The target is an ESAT-6-like protein from Streptomycetaceae.

Target sequence: MAGQQYTTTEEEMVAFSGKISSVNQSIQGEISRLNTVVDTITSGWKGAAASSYNQLQSQVNEDANRLNQLLGEIKEAIDETTKNYSASEEEQAQSISHVSASASPFG

Starting binder: SSRKKKLKKLLKEAKKYARRQLSRLRKLKEVVEAAEEEHGGDSGEIGETIMSMAILVEVALELLDEFDEEMEEEEEEDE

In silico complex, binder last:
């Protein structure tokens, strides 16, 4: 059926929202770990190497913070959109649930 | 359509920062590897953390790309 509404459905939006949120949290965890380890290890490096690393890590932290903010805004926009779609999808799923003929492997 | 337009803008910007972050993480790893050669010792945890971040950022990029493509298909269906 051309123009099927379930190709980019609320399920795909919800799955994306959850996946991107999970990945973002993991990225933030790795940044925190990196920040924790850096002082211990770079304190033994000579000044130029330590300074270069700290500058690059500061830039990585800035980008990660901006990315975190943008991913959060994306998730929020998706969650607002899917609130309406999720309610409608549940009604549709229930109405086509078990009764559709011959339903096996999708029926 | 205003929400889709906002999402597309956010997706573009997120991909921009994710790509830049990957570039900076690669540079950061190079600095760690060079310092490890000179300093010696146990910098493996930093390197592993940088690699883990790079992998996660790549996953985020792939998710953003996939979702952006799905949004374009949805626009065609709206017409």
């Amino acid at each position: 059926m051309a123009g099927q509404q379930y190709t980019t459905t609320e399920e795909e939006m919800v799955a994306f929202s959850g996946k991107i949120s999970s990945v973002n949290q993991s990225i933030q965890g790795e940044i925190s770990r990196l920040n924790t380890v850096v002082d211990t290890i770079t304190s033994g490096w000579k000044g130029a190497a330590a300074s270069s690393y700290n500058q690059l890590q500061s830039q990585v932290n800035e980008d990660a913070n901006r990315l975190n903010q943008l991913l959060g805004e994306i998730k929020e926009a998706i969650d607002e959109t899917t609130k309406n779609y999720s309610a409608s999808e549940e009604e549709q799923a229930q109405s086509i649930s078990h009764v559709s003929a011959s339903a096996s492997p999708f029926g | 359509s205003s929400r889709k337009k906002k999402l597309k803008k956010l997706l573009k910007e997120a991909k921009k920062y994710a790509r830049r972050q990957l570039s900076r993480l690669r540079k950061l790893k190079e600095v760690v590897e060079a310092a490890e050669e000179e300093h010696g010792g146990d910098s493996g945890e930093i390197g592993e953390t940088i690699m883990s971040m790079a992998i996660l950022v790549e996953v985020a990029l792939e998710l953003l790309d996939e979702f952006d493509e799905e949004m374009e298909e949805e626009e065609e269906e709206d017409e």

Every structure here is a prediction, and each verdict on binding is computed from the modelled interface rather than measured.

## Mutant 1

What does L10->Q/L11->D/A14->G/L56->K do to the starting design? It ranks far worse. Binder Q10 gains a hydrogen bond to target E73, but D11 only grazes target I74, K56 loses target I27, and the binder shifts position. Putting charges against these hydrophobic residues is probably costly, and glycine may loosen the first helix. The starting design remains the running best.

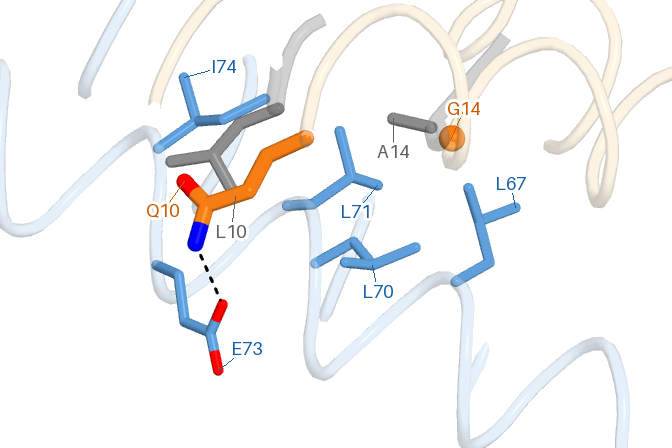
L10->Q and A14->G near target L67, L70, L71, E73 and I74, with old side chains gray, new ones orange and target residues blue. Each close-up shows one of several predicted models, with close polar atoms joined by dashes; the discussion ignores those that don't recur across predictions.

## Mutant 2

How does A14->L/L25->G/D42->S/E45->D fare? Predicted affinity falls sharply. Binder L14 fills out the contact with target L67, L70, L71 and I74, yet G25 nearly lets go of target V60, and D45 no longer reaches target V37. The second helix also loses contacts with target I27 and I31, so the extra bulk may be wedging the chains apart.

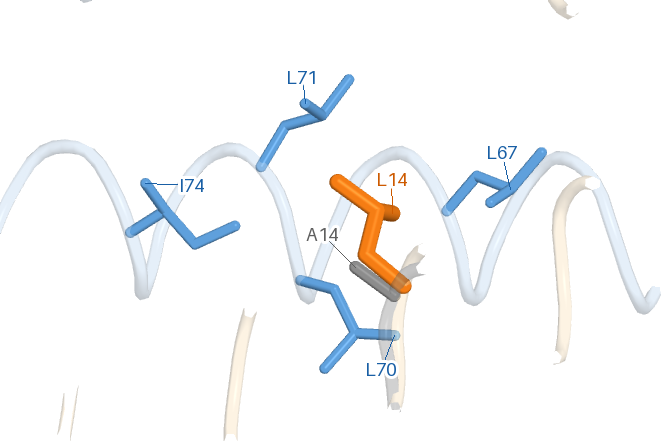
A14->L beside target L67, L70, L71 and I74.

## Mutant 3

Where does L7->F/A18->L/R24->Q rank? Below the running best. Binder F7 extends from target I74 to A77 and I78, and L18 keeps target L67. In the middle of the first helix, however, Q24 offers target D63 only a hydrogen bond where arginine made a salt bridge. The missing positive charge may outweigh the added packing.

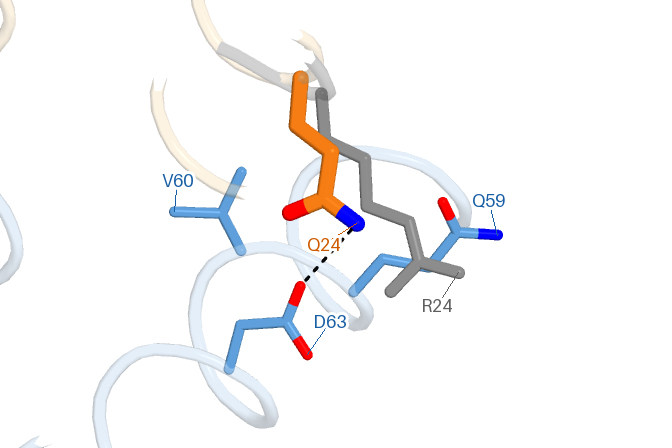
R24->Q with target Q59, V60 and D63.

## Mutant 4

What follows from L25->A/F67->N/E77->Q? It is predicted to impair binding. Binder A25 is too short to do more than brush target V60, and Q77 drops a hydrogen bond to target T7. Late in the second helix, N67 keeps target F16 but loses M13 and I78. An amide is plausibly a poor partner for that oily patch.

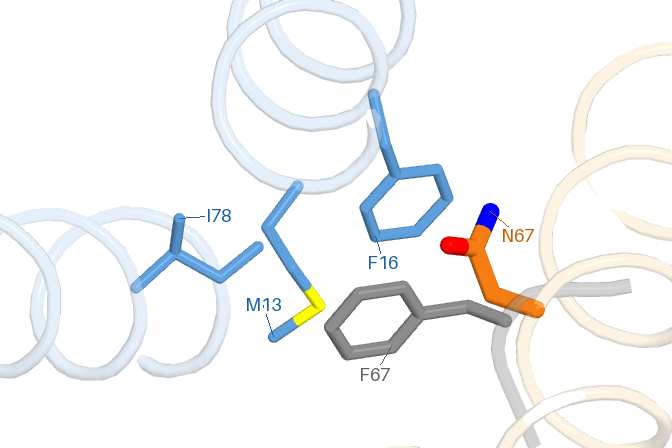
F67->N near target M13, F16 and I78.

## Mutant 5

How does L10->Y/T49->K/V57->W/E70->R compare? Its predicted affinity is much lower. Binder R70 removes a like-charge pairing with target E12, and W57 reaches beyond target I27 to N24 and L67. Meanwhile Y10 loses target E73, and K49 loses target E30 and R33. Lysine may be unwelcome beside that arginine, and tryptophan may crowd the interface.

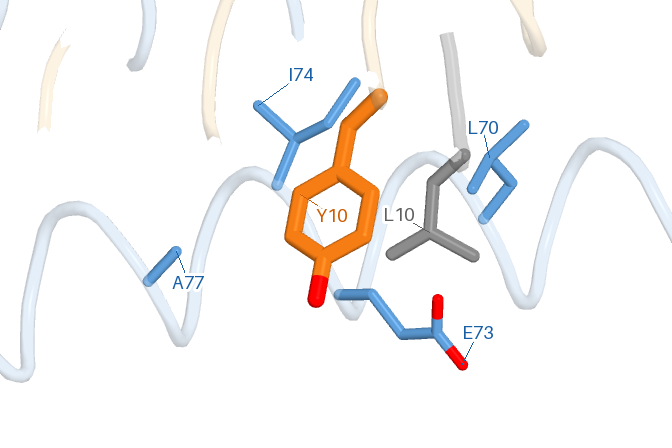
L10->Y with target L70, E73, I74 and A77.

## Mutant 6

What happens with L10->N/E13->A/A18->V/E74->A? The mutant ranks worse. Binder N10 holds only target I74, and A13 stays against target L70 but cannot form glutamate's salt bridge with target R66. Binder V18 keeps its predecessor's partner, and position 74 had little contact to lose. The weakened grip around positions 10 and 13 is the likeliest cause.

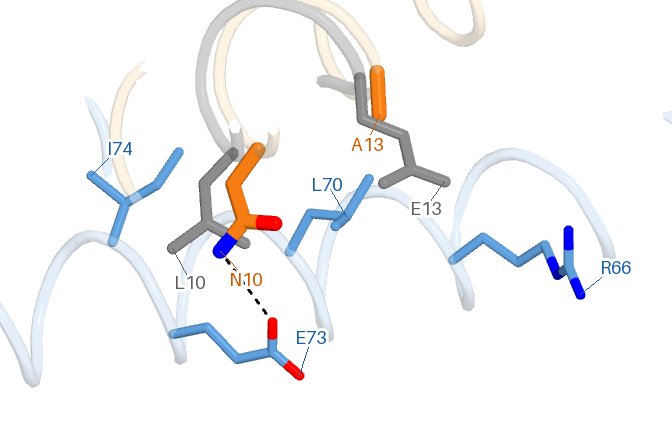
L10->N and E13->A facing target R66, L70, E73 and I74.

## Mutant 7

Which way does A14->V/L28->R/V31->L/L63->Q move predicted affinity? It falls a long way. Binder V14 rests against target L70 and I74, but R28 and L31 both abandon target Y53. Binder Q63 bonds to target K19 while losing I20, and R28 bonds to target Q59. These hydrogen bonds seem a poor trade for covering an aromatic ring and an isoleucine.

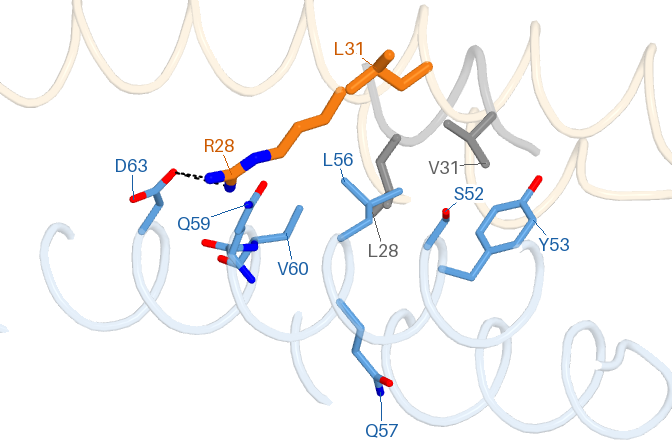
L28->R and V31->L near target Y53, L56, Q57, Q59 and V60.

## Mutant 8

What is the effect of K27->L/L28->M/A60->G/F67->D? Predicted affinity is lower. Binder L27 and M28 keep the old contacts, and M28 adds target V60, which points suspicion at the second helix. There G60 loses its light touch on target I20 and V23, while D67 sets a charge against target F16. Both polar replacements at binder position 67 have now appeared in poorer mutants.

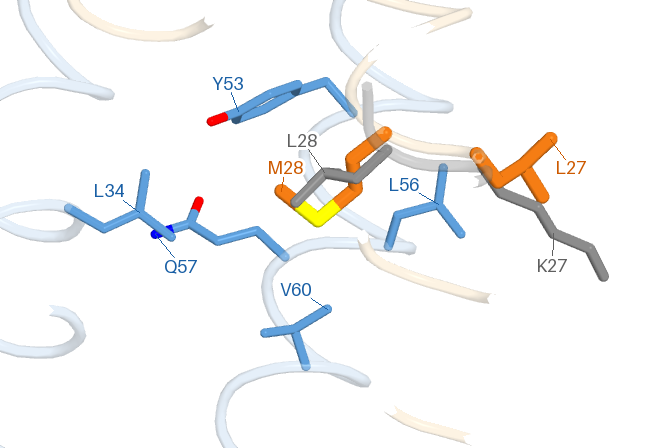
K27->L and L28->M with target Y53, L56, Q57 and V60.

## Mutant 9

How does V31->F/V32->W/I50->L rank? About level with the running best, so it is not kept. Binder F31 and W32 spread over target W45, Y53 and their neighbors, L50 settles against target L34, and only binder K27's contact with target L56 disappears. This region appears to have room for large rings, but the contacts do not explain why they bring no gain.

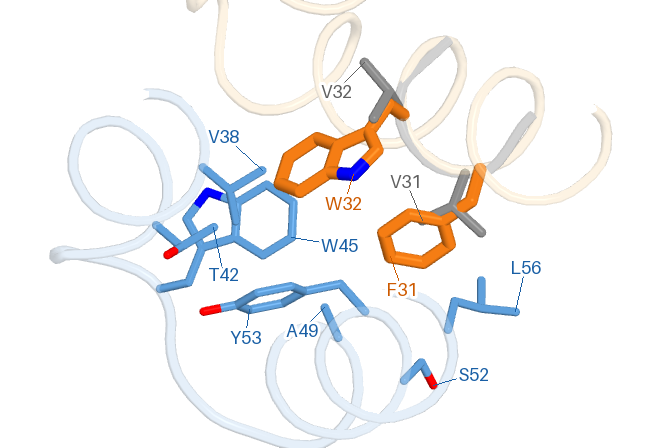
V31->F and V32->W around target V38, T42, W45, Y53 and L56.

## Mutant 10

What comes of L10->Y/Q21->R/I46->L? It is predicted to impair binding, although all three new side chains keep their partners. Binder Y10 meets target E73 and I74, R21 meets D63 and A64, and L46 meets V37, I41 and Y53. Binder T49 and S52 do slip off target E30, but the cause is unclear. Every mutant replacing binder L10 has ranked lower, hinting that leucine's shape fits well.

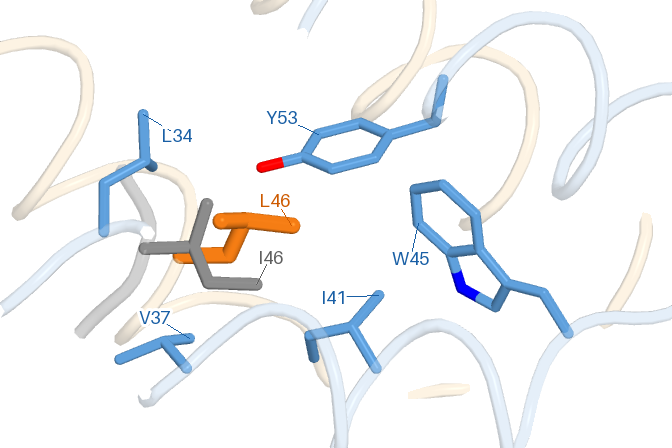
I46->L among target L34, V37, I41, W45 and Y53.

## Mutant 11

Where does H39->Y/E66->D/F67->I land? It ranks better and becomes the running best, with all three edits carried forward. Binder Y39 contacts target K46, where histidine lay against W45. Binder D66 and the unchanged E70 now join I67 against target F16.

Like asparagine and aspartate before it, I67 gives up target M13 and I78, so those contacts look dispensable. The difference may be that isoleucine keeps this position hydrophobic, though no edit is tested alone.

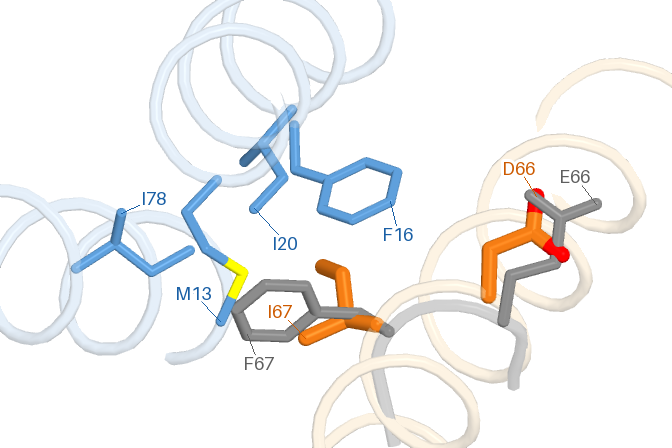
E66->D and F67->I near target M13, F16, I20 and I78.

## Mutant 12

What does L7->F/Y17->Q/I50->M/L64->R do to the new running best? Predicted affinity falls steeply. Binder F7 adds target M13 and I78, and Q17 forms hydrogen bonds to target D63. Neither M50 nor R64 holds a steady contact. Arginine may sit badly where leucine skirted the hydrophobic target L71 and I74. Both mutants carrying F7 rank lower, so its bulk is also suspect.

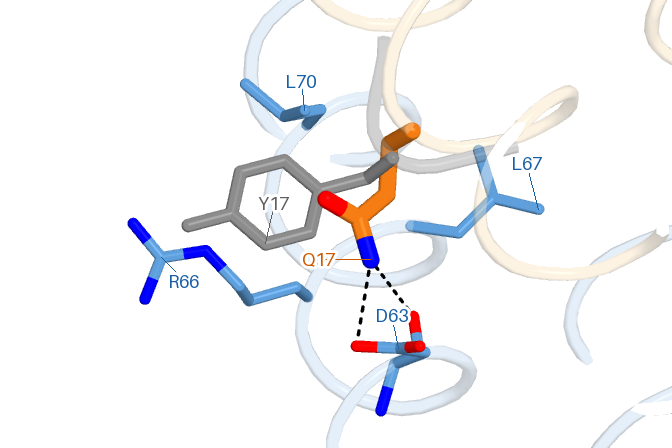
Y17->Q beside target D63, R66, L67 and L70.

## Mutant 13

How does Q21->V/L28->Q/V32->A/M53->N turn out? It is predicted to improve binding, and all four edits pass into the running best. Binder V21 keeps target D63 and A64, while A32 keeps target Y53 but releases W45. Binder Q28 hydrogen-bonds to target Q57 and makes a backbone hydrogen bond with target Y53. Binder N53 bonds to the backbone of target E30 and I31.

Unlike the earlier R28, these amides add hydrogen bonds while staying packed against Y53, E30 and I31. That may account for the gain, though the credit belongs to the set.

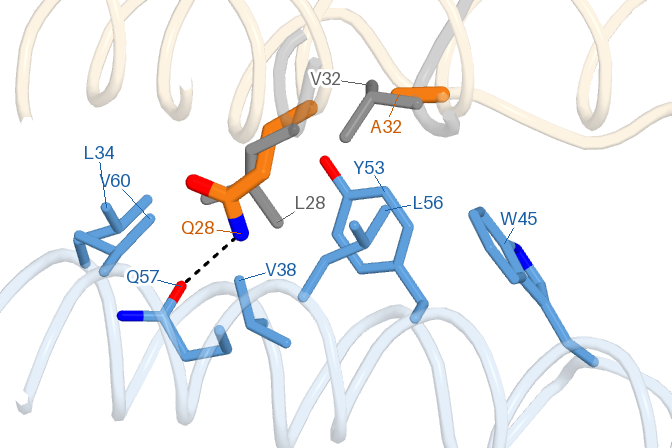
L28->Q and V32->A with target W45, Y53, Q57 and V60.

## Mutant 14

What about L56->I/E70->V/D78->E? Predicted affinity is essentially unchanged, and the edits are dropped. Binder I56 loses target E30 but keeps S26 and I27, the hydrophobic partner that lysine lost. Binder V70 sheds both a hydrogen bond to target T9 and the like-charge pairing with target E12, changes that may cancel. Position 78 stays clear of the target.

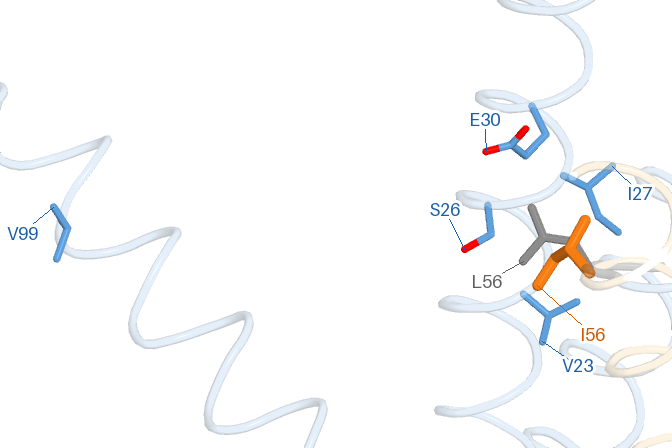
L56->I near target V23, S26, I27 and E30.

## Mutant 15

How does R3->I/K6->R/R24->K compare? It ranks much the same and is not adopted. Binder I3 settles against target E80, and R6 has no steady partner. Binder K24 loses arginine's hydrogen bond to target Q59 but preserves the salt bridge with target D63. Set beside the earlier glutamine, this suggests that position 24 mainly needs a positive charge.

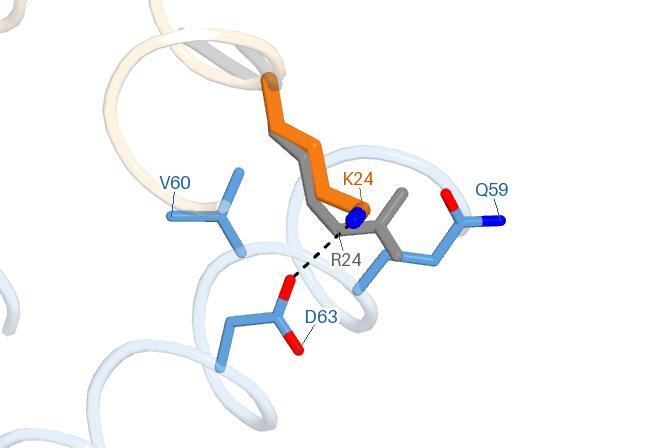
R24->K with target Q59, V60 and D63.

## Mutant 16

What is the result of Y17->A/E70->Q/E74->N? Predicted affinity holds about steady, so the running best stays. Binder A17 keeps only target L67, losing D63, R66 and L70, and N74 loosens from target T9. Binder Q70 turns the like-charge pairing with target E12 into a hydrogen bond. Either that offsets the losses, or the tyrosine contributes less than its broad footprint suggests.

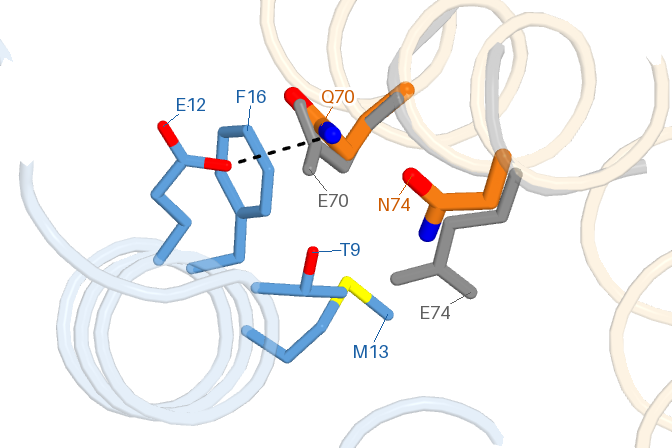
E70->Q and E74->N near target T9, E12, M13 and F16.

## The best design and the target's preferences

Mutant 13 is the overall best. It carries Q21->V/L28->Q/V32->A/H39->Y/M53->N/E66->D/F67->I, ranks far better than the start, and has a confidently predicted interface.

Final binder: SSRKKKLKKLLKEAKKYARRVLSRLRKQKEVAEAAEEEYGGDSGEIGETIMSNAILVEVALELLDDIDEEMEEEEEEDE

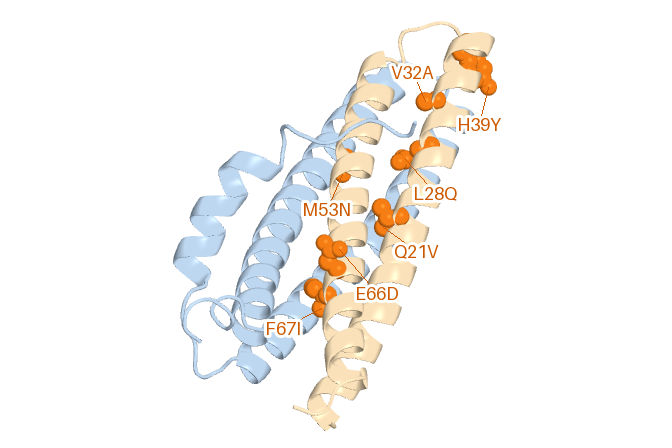
The whole final complex, with the target pale blue, the binder pale orange and side chains that differ from the start as orange spheres.

Since every mutant combines edits, preferences at single positions are inferences. The predictions favor two binder helices that cover the target's hydrophobic residues with moderately sized side chains. On the first helix, that means leucines at 7, 10 and 11 against target I74, alanines at 14 and 18 near target L67, and leucine at 25 against target V60. On the second, it means isoleucine at 46 by target V37, I41 and Y53, leucine or isoleucine at 56 against target I27, and leucine at 63 and isoleucine at 67 against target F16 and I20.

Polar groups are favored where they have a partner and preserve packing: arginine or lysine at binder 24 for target D63, glutamine at 28 for target Y53 and Q57, and asparagine at 53 for the backbone of target E30 and I31. Binder positions 17, 31, 32 and 70 tolerate some variety.

The predictions disfavor charged or polar residues at binder 11, 56, 63, 64 and 67, glycine within the helices, and extra bulk at 7, 10, 14 and 18. A wider contact patch alone does not reliably raise predicted affinity.